Antibody substitutions at the surface of a TRM112-like protein

The antibody in this study covered a patch of helices and neighbouring loops on the multifunctional methyltransferase subunit TRM112-like protein. On that surface, positively charged lysine and arginine side chains lay among hydrophobic ones.

Target sequence: MKLLTHNMLTSKCMKGVTVGYPLKINAFDVKVSEVDFNPEFVSRIIPKLDWNVLYNAAESIGQVEDMPKSIVDDYENNTDFLKKVHRVLLEVEVINGELVCPETGRKFPISNGIPNMLLNEDEV

Starting antibody Fv: VH: QVELVQSGAEVKKPGESLKISCKGSGYSFGYYFLGWVRQAPGKGLEWMGEIFAQEGLIEYSPSFQGQVTISADKSISTAYLQWSSLKASDTAMYYCARDGDGSTALAYWGQGTLVTVSS VL: DIALTQPASVSGSPGQSITISCTGTSSDVLKYEPVSWYQQHPGKAPKLMIYEDSKRASGVSNRFSGSKSGNTASLTISGLQAEDEADYYCSSFIKPIRVSVFGGGTKLTVL

The two are predicted to dock like this:
């Protein structure tokens, strides 16, 4: 599971859940792999990110490094900032672990980098 | 120039399946969020969900989760909205819309697809 | 539930200024999330007019302006013209729940 995916996932469709965001990460296995840098992609995704959630997620799995606590001004023209975002969003991956609903404690397994967000009929 | 071209109007019966399409051109299709917006006759706009096709990221409004399927085929720059079993209450205009550069606002809109579901 | 509340209708005479409000049902939702405004003429797709609270979309007249104070966004149309008669929607992407929400819409009548 990439941290970009984590930033986009909620349990809000679950019965009795109001917000369901962010999901807590319990990481069992984390890998960092090189991904080709696309500054246009990174620039376009930043407005959709909850930056504090991204920062806290990276910190919780020991991958925050030198990432800024806030989005920098004029980031579209700041290649060094975009490279830091790229690493955290796309190169850091939780291979095995679980996501936990912050309201109910419901656990969603992550296996081979894929979170299983499927709900049973009685949970919807 | 960015263009979103939707499939033609549909007349269906309750219980039938349907898949409508939105073809994007003039931009890197998978690198923008493409949303679906419903408008029932005489009613307001309702955001249904969106797709970021490059990463296979799909988000649904809670009102539409489990009611429709959003998908895309990057090789033909086309997004889809799909029902397995239509209801009369699915009668509406359906728009696709793409976000703007560096914003969450819906800057570009398709012409709409009218779906009519009646017995 | 997060919703955006707009007046059902507003009216004005040619040359007047009018303001359409958009208020979040939660007291803080729009305080932190950017608001956009759309114009829709009958039988046509919506058109983006304002984004990020106050920025005009390309090709939009400077008669259209947006503002936001706390949990209320406003669209102001100055020098009202017959062509401005349309439905107007506010919208915002609400990051904590990862959805966009539209207001109920406001019908502008030019008398």
């Amino acid at each position: 599971m990439k941290l970009l995916t984590h930033n986009m996932l909620t349990s809000k469709c679950m019965k009795g859940v109001t917000v369901g965001y962010p999901l807590k990460i319990n990481a069992f296995d984390v890998k960092v792999s090189e991904v080709d840098f696309n500054p246009e992609f990174v620039s376009r995704i930043i407005p959709k990110l909850d930056w504090n959630v991204l920062y806290n997620a990276a910190e919780s799995i020991g991958q925050v490094e030198d990432m800024p606590k806030s989005i920098v001004d004029d980031y579209e023209n700041n290649t060094d900032f975009l490279k830091k975002v790229h690493r955290v969003l796309l190169e850091v991956e939780v291979i095995n672990g679980e996501l936990v609903c912050p309201e109910t404690g419901r656990k969603f397994p992550i296996s081979n980098g894929i979170p299983n967000m499927l709900l049973n009929e009685d949970e919807v | 120039q960015v263009e979103l071209v939707q499939s033609g109007a549909e007349v269906k019966k309750p219980g039938e399946s349907l898949k409508i399409s939105c073809k994007g051109s003039g931009y890197s299709f998978g690198y923008y969020f493409l949303g679906w917006v419903r408008q029932a006759p005489g009613k307001g706009l309702e955001w249904m969900g969106e797709i970021f096709a490059q990463e296979g990221l799909i988000e649904y409004s809670p009102s539409f989760q489990g009611q429709v399927t959003i998908s895309a085929d990057k090789s033909i720059s086309t997004a889809y909205l799909q029902w397995s079993s239509l209801k009369a209450s699915d009668t509406a205009m359906y728009y696709c819309a793409r976000d703007g550069d560096g914003s969450t606002a819906l800057a570009y809109w398709g012409q709409g697809t009218l779906v009519t579901v009646s017995s | 539930d997060i919703a955006l509340t707009q007046p059902a209708s507003v009216s004005g005479s040619p040359g007047q200024s009018i303001t359409i409000s958009c208020t979040g049902t939660s007291s803080d939702v729009l305080k932190y999330e950017p608001v956009s405004w759309y114009q829709q003429h009958p039988g046509k797709a919506p058109k983006l007019m304002i984004y990020e609270d106050s920025k005009r979309a390309s090709g939009v007249s400077n008669r259209f302006s947006g503002s936001k104070s706390g949990n209320t966004a406003s669209l102001t149309i100055s020098g009202l013209q017959a062509e401005d008669e349309a439905d107007y929607y506010c919208s915002s992407f609400i990051k904590p729940i990862r959805v966009s929400v539209f207001g109920g819409g406001t019908k502008l009548t030019v008398l």

All structures and binding effects described here were computed, not measured in experiments. Numbering runs sequentially along each chain rather than following an antibody scheme. Each candidate was built on the best design so far and compared with it, and its substitutions were carried forward only where stated.

Heavy-chain Leu57→Ile, in CDR-H2, was predicted to be tolerated, with no real change. Leucine lay against target Leu4 and Thr5, while isoleucine lay against Thr5 and Met8, apparently an even exchange of hydrophobic neighbours.

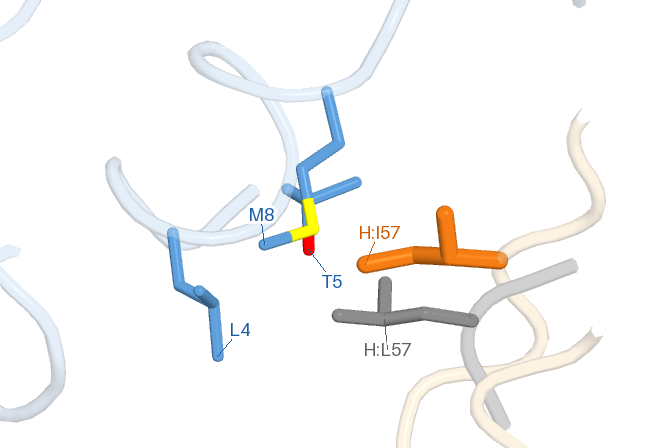
Heavy-chain Leu57→Ile, with the old side chain in gray, the new one in orange, and target Leu4, Thr5 and Met8 in blue. In every panel, a dashed line is a polar contact in that particular model; the text follows the consensus of the predictions, so the two can differ.

Heavy-chain Phe33→Trp, in CDR-H1, left predicted binding about the same. The larger ring kept target Ile45 and Lys48 as partners and also reached Met8, but touching more of the target brought no evident advantage.

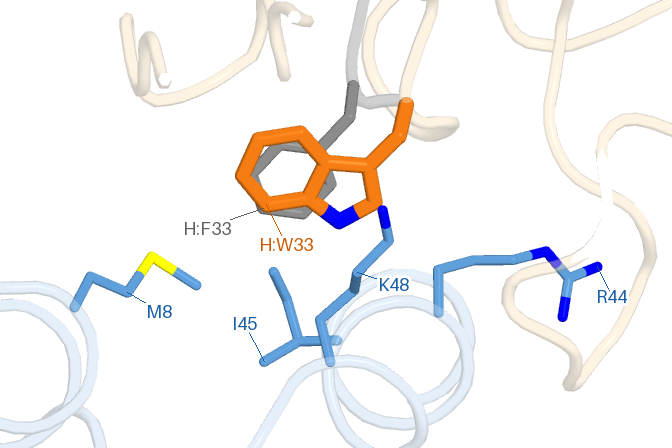
Heavy-chain Phe33→Trp beside target Met8, Arg44, Ile45 and Lys48.

Light-chain Lys95→Glu, in CDR-L3, was predicted to weaken binding. The lysine had rested on target Leu49, whereas glutamate only grazed Lys48. That target lysine switched its salt bridge from heavy-chain Glu50 to heavy-chain Asp99 and lost contact with heavy-chain Thr104. An extra acid near a lysine sounds attractive, but here it seemed to unsettle existing contacts.

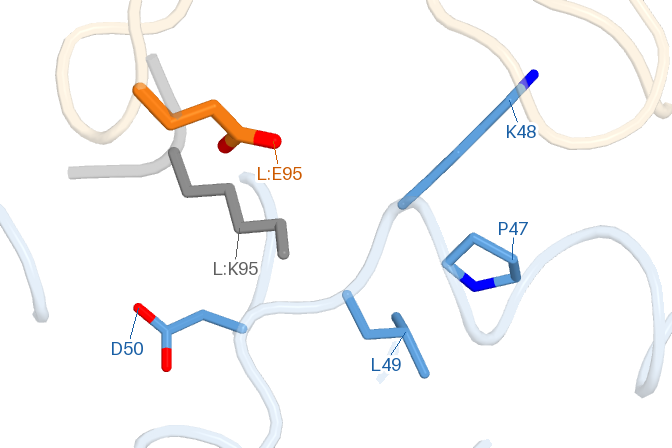
Light-chain Lys95→Glu near target Lys48, Leu49 and Asp50.

Heavy-chain Glu55→Tyr/Leu57→Val with light-chain Arg98→Phe gave a poorer predicted binder. Tyrosine stayed against target Phe41 but lost the salt bridge to Lys2, and valine touched Met8 instead of Leu4 and Thr5. Phenylalanine could not replace the arginine's hydrogen bond to the target Lys48 backbone. The lost polar bonds were plausible causes, though neither was tested alone.

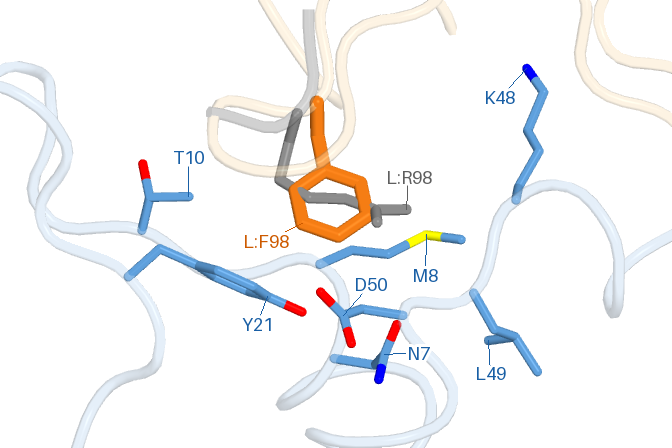
Light-chain Arg98→Phe among target Asn7, Met8, Thr10, Tyr21 and Lys48.

Heavy-chain Gly102→Pro, in CDR-H3, was predicted to strengthen binding greatly. Glycine had only brushed target Pro47, and proline made no lasting contact. However, heavy-chain Asp99 gained a salt bridge to target Lys48, this time alongside heavy-chain Glu50. Proline restricts the backbone, so it may have held the loop in a suitable shape. This candidate became the best design so far.

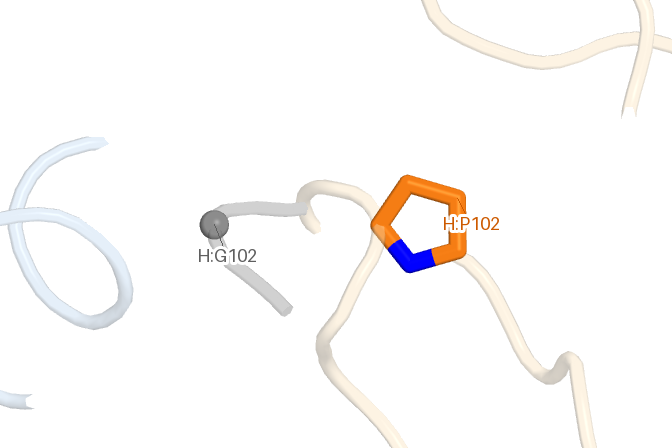
Heavy-chain Gly102→Pro, with the old binder laid onto the new pose and no target residue close enough to draw.

Light-chain Pro96→Ser, in CDR-L3, was predicted to be advantageous and was carried forward. Both residues skimmed target Val19 and Tyr21, and serine also approached Asp50. A small polar residue may have suited that setting, but such faint contacts did not explain the gain.

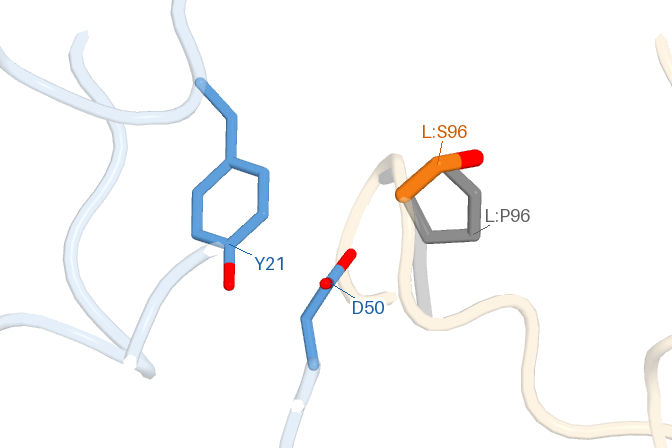
Light-chain Pro96→Ser near target Tyr21 and Asp50.

Heavy-chain Asp99→Leu, in CDR-H3, was predicted to be highly damaging. Leucine lay against target Lys48 but could not pair with its charge as aspartate had. New bonds from heavy-chain Tyr32 and Asp101 to target Arg44 did not compensate, suggesting that the lost salt bridge was especially valuable.

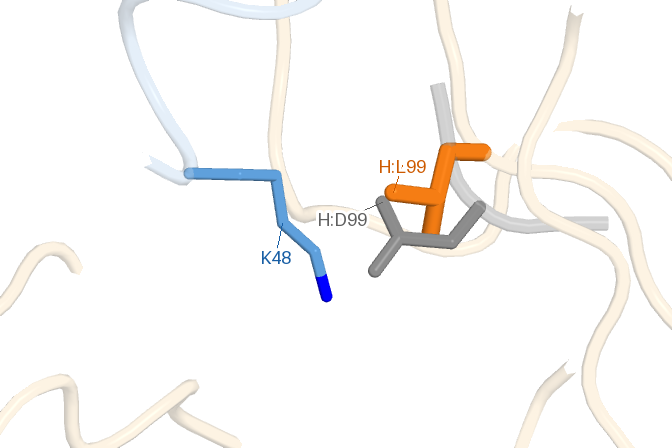
Heavy-chain Asp99→Leu beside target Lys48.

Heavy-chain Ser103→Thr, also in CDR-H3, made a poorer predicted binder. The hydrogen bond to the target Arg44 backbone survived, but packing shifted from target Pro47 to Arg44. The added methyl group may have altered how the loop sat against the helix.

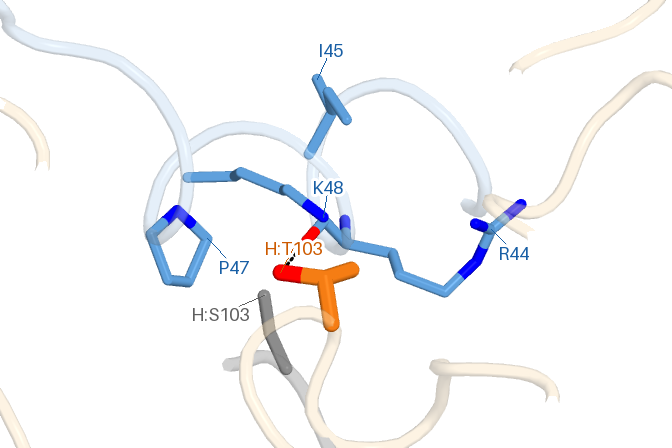
Heavy-chain Ser103→Thr beside target Arg44, Ile45, Pro47 and Lys48.

Heavy-chain Leu57→Ile, repeated on the updated design, was again predicted to be neutral. Leucine now touched target Thr5, Met8 and Leu9, and isoleucine gave up Leu9 at no apparent cost.

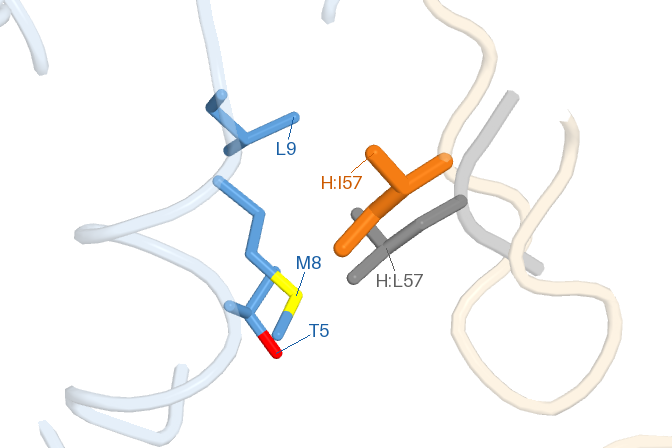
Heavy-chain Leu57→Ile with target Thr5, Met8 and Leu9.

Heavy-chain Glu50→Asp/Ser103→Gly with light-chain Ser96→Ala was predicted to weaken binding. The shorter acid in CDR-H2 scarcely reached target Lys48 and lost the salt bridge, so keeping the charge did not keep the interaction. Glycine lost the hydrogen bond to target Arg44 and most contact with Pro47, while alanine kept the same faint contacts as before. The blame could not be assigned to one substitution.

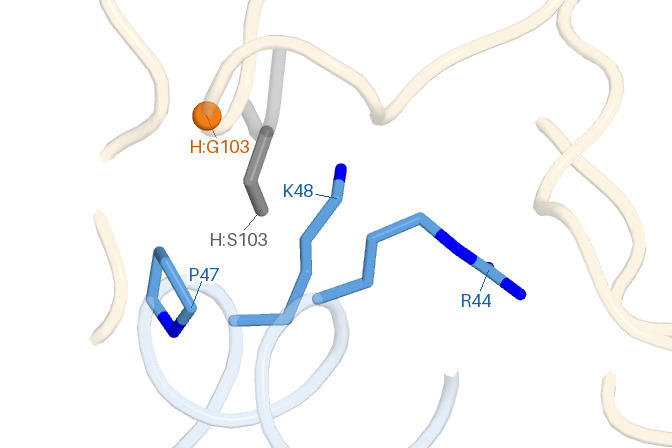
Heavy-chain Ser103→Gly near target Arg44, Pro47 and Lys48.

Heavy-chain Leu57→Ile/Ser103→Thr with light-chain Ile97→Val was predicted to be tolerated, without a gain. The new isoleucine again let go of target Leu9, and valine kept a backbone hydrogen bond to target Lys12 while adding contact with Val19. This time threonine retained both the target Arg44 bond and the Pro47 packing, which may explain why the combination fared better than threonine alone.

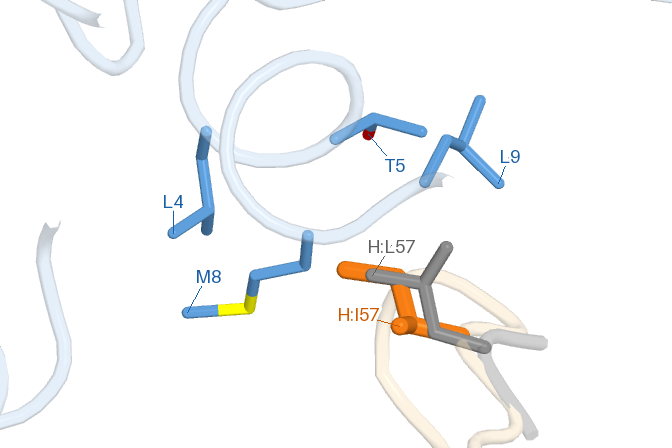
Heavy-chain Leu57→Ile among target Leu4, Thr5, Met8 and Leu9.

Heavy-chain Asp99→Leu/Pro102→Tyr with light-chain Ser96→Arg produced a poorer predicted binder. Unlike proline, tyrosine spread across target Ser43, Arg44, Tyr75 and Glu76 and hydrogen-bonded to Arg44, while the new arginine stayed peripheral. But leucine gave up the salt bridge to target Lys48, and heavy-chain Glu55 lost its bridge to target Lys2. Those losses probably outweighed the added surface.

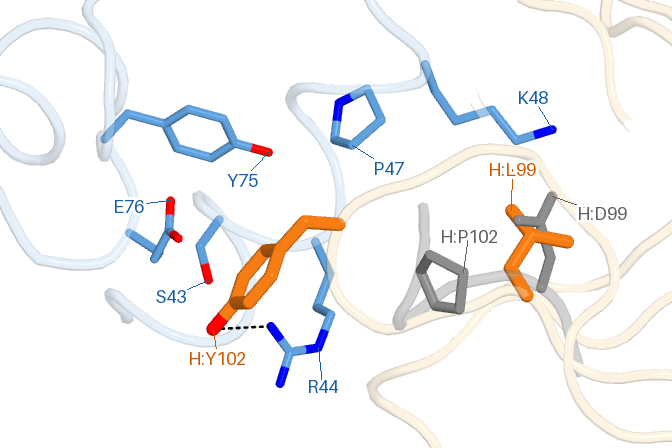
Heavy-chain Asp99→Leu/Pro102→Tyr near target Ser43, Arg44, Lys48, Tyr75 and Glu76, with the old binder laid onto the new pose.

Heavy-chain Tyr31→Glu/Tyr32→Gly/Thr104→Val was predicted to weaken binding sharply. Removing the CDR-H1 rings cost their packing against target Phe41 and Arg44, though valine preserved threonine's contacts with Pro47 and Lys48. The heavy-chain Asp99 salt bridge also disappeared, and heavy-chain Arg98 came near the like charge of target Arg44. Any of these changes could have contributed.

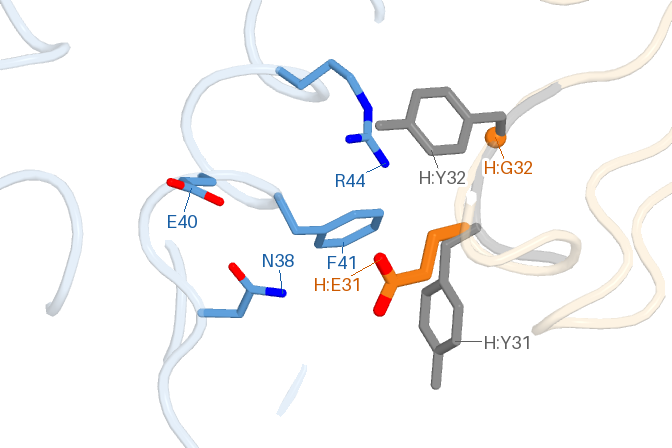
Heavy-chain Tyr31→Glu/Tyr32→Gly beside target Asn38, Glu40, Phe41 and Arg44.

Heavy-chain Asp99→Arg/Gly100→Leu/Ser103→Met gave a far poorer predicted binder. Its placement on the target was too uncertain to read new contacts. The substitutions reversed the charge that had paired with target Lys48 and added bulk where small residues had sat near target Arg44, so repulsion and crowding were reasonable guesses.

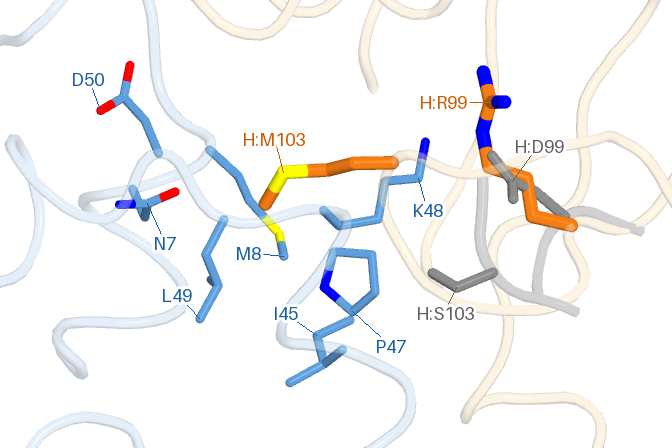
Heavy-chain Asp99→Arg/Ser103→Met laid onto the earlier design's pose, near target Met8, Ile45, Pro47 and Lys48.

Light-chain Ile97→Asn, in CDR-L3, made little difference to predicted binding. Both residues hydrogen-bonded to target Lys12 through their own backbone, which probably let the side chain vary.

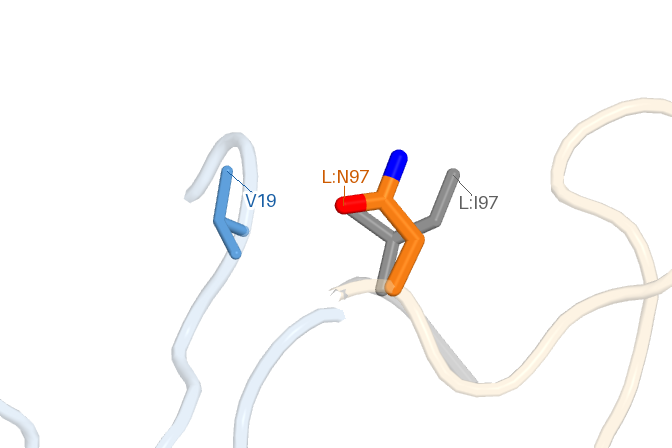
Light-chain Ile97→Asn near target Val19.

Light-chain Phe93→Arg, in the same loop, was predicted to be severely damaging. The ring had pressed against target Lys48, while arginine found no stable partner on the target. Heavy-chain Glu50 lost its salt bridge to that lysine, heavy-chain Thr104 left target Pro47, and light-chain Arg98 left target Tyr21. The ring likely supported the lysine's hydrocarbon stem and helped organize its surroundings.

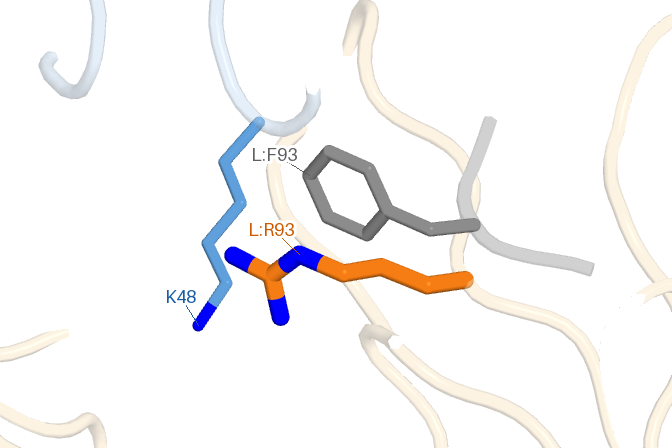
Light-chain Phe93→Arg beside target Lys48.

Heavy-chain Phe52→Leu/Leu57→Ile with light-chain Ser100→Arg gave a better predicted binder and was kept. Leucine maintained the contact with target Phe41, and isoleucine traded target Leu9 for Leu4. Arginine replaced a serine that had no regular contact and sat near target Lys48, normally an unfavorable pairing. Heavy-chain Glu55 and Pro62 gained packing against target Leu4 and Lys12 respectively, while heavy-chain Glu59 lost its salt bridge to Lys12. These mixed changes did not clearly explain the gain or single out a substitution.

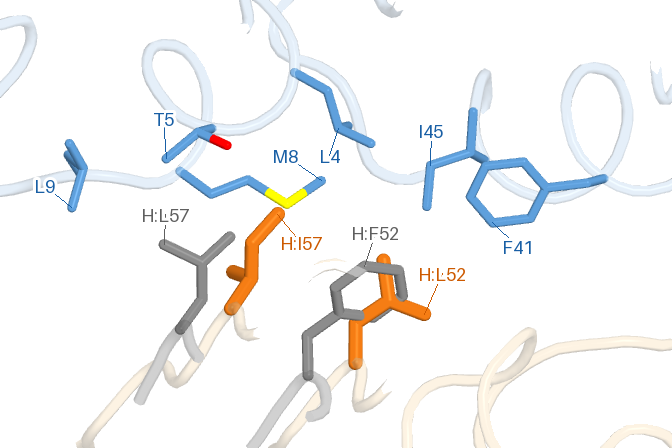
Heavy-chain Phe52→Leu/Leu57→Ile among target Leu4, Thr5, Met8, Leu9 and Phe41.

That candidate was the best overall and a far better predicted binder than the start. It carried heavy-chain Phe52→Leu/Leu57→Ile/Gly102→Pro and light-chain Pro96→Ser/Ser100→Arg.

Final antibody Fv: VH: QVELVQSGAEVKKPGESLKISCKGSGYSFGYYFLGWVRQAPGKGLEWMGEILAQEGIIEYSPSFQGQVTISADKSISTAYLQWSSLKASDTAMYYCARDGDPSTALAYWGQGTLVTVSS VL: DIALTQPASVSGSPGQSITISCTGTSSDVLKYEPVSWYQQHPGKAPKLMIYEDSKRASGVSNRFSGSKSGNTASLTISGLQAEDEADYYCSSFIKSIRVRVFGGGTKLTVL

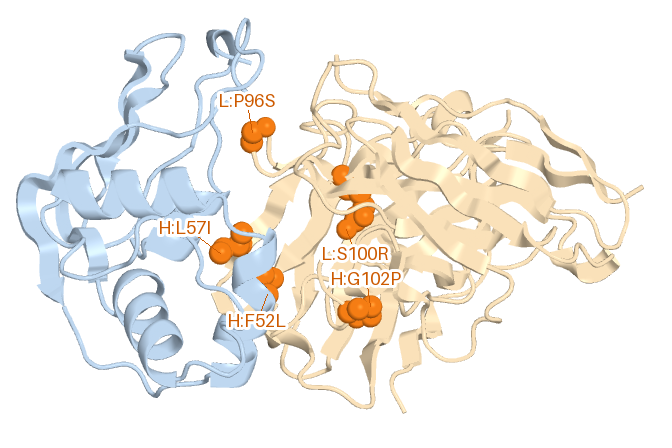
The final complex, with the target in pale blue, the binder in pale orange and side chains that differ from the start as orange spheres.

Above all, the predictions favored surrounding target Lys48: acids that reached its charge at heavy-chain Glu50 and Asp99, a ring against it at light-chain Phe93, and a hydrogen bond to its backbone from light-chain Arg98. They also favored heavy-chain Pro102 and light-chain Ser96, perhaps for loop shape, and a small hydroxyl side chain at heavy-chain Ser103 beside target Pro47. Evidence from combined substitutions supported aromatic heavy-chain Tyr31 and Tyr32 against target Phe41 and Arg44, and acidic heavy-chain Glu55 opposite target Lys2. Heavy-chain positions 33, 52 and 57 accepted more than one hydrophobic side chain, and light-chain position 97 accepted a polar one too.

The main changes to avoid were those that broke a salt bridge to target Lys48 or removed the ring beside it. A nearby positive charge could be accommodated while those partners stayed in place, but extra contacts elsewhere never restored predicted binding once they were lost.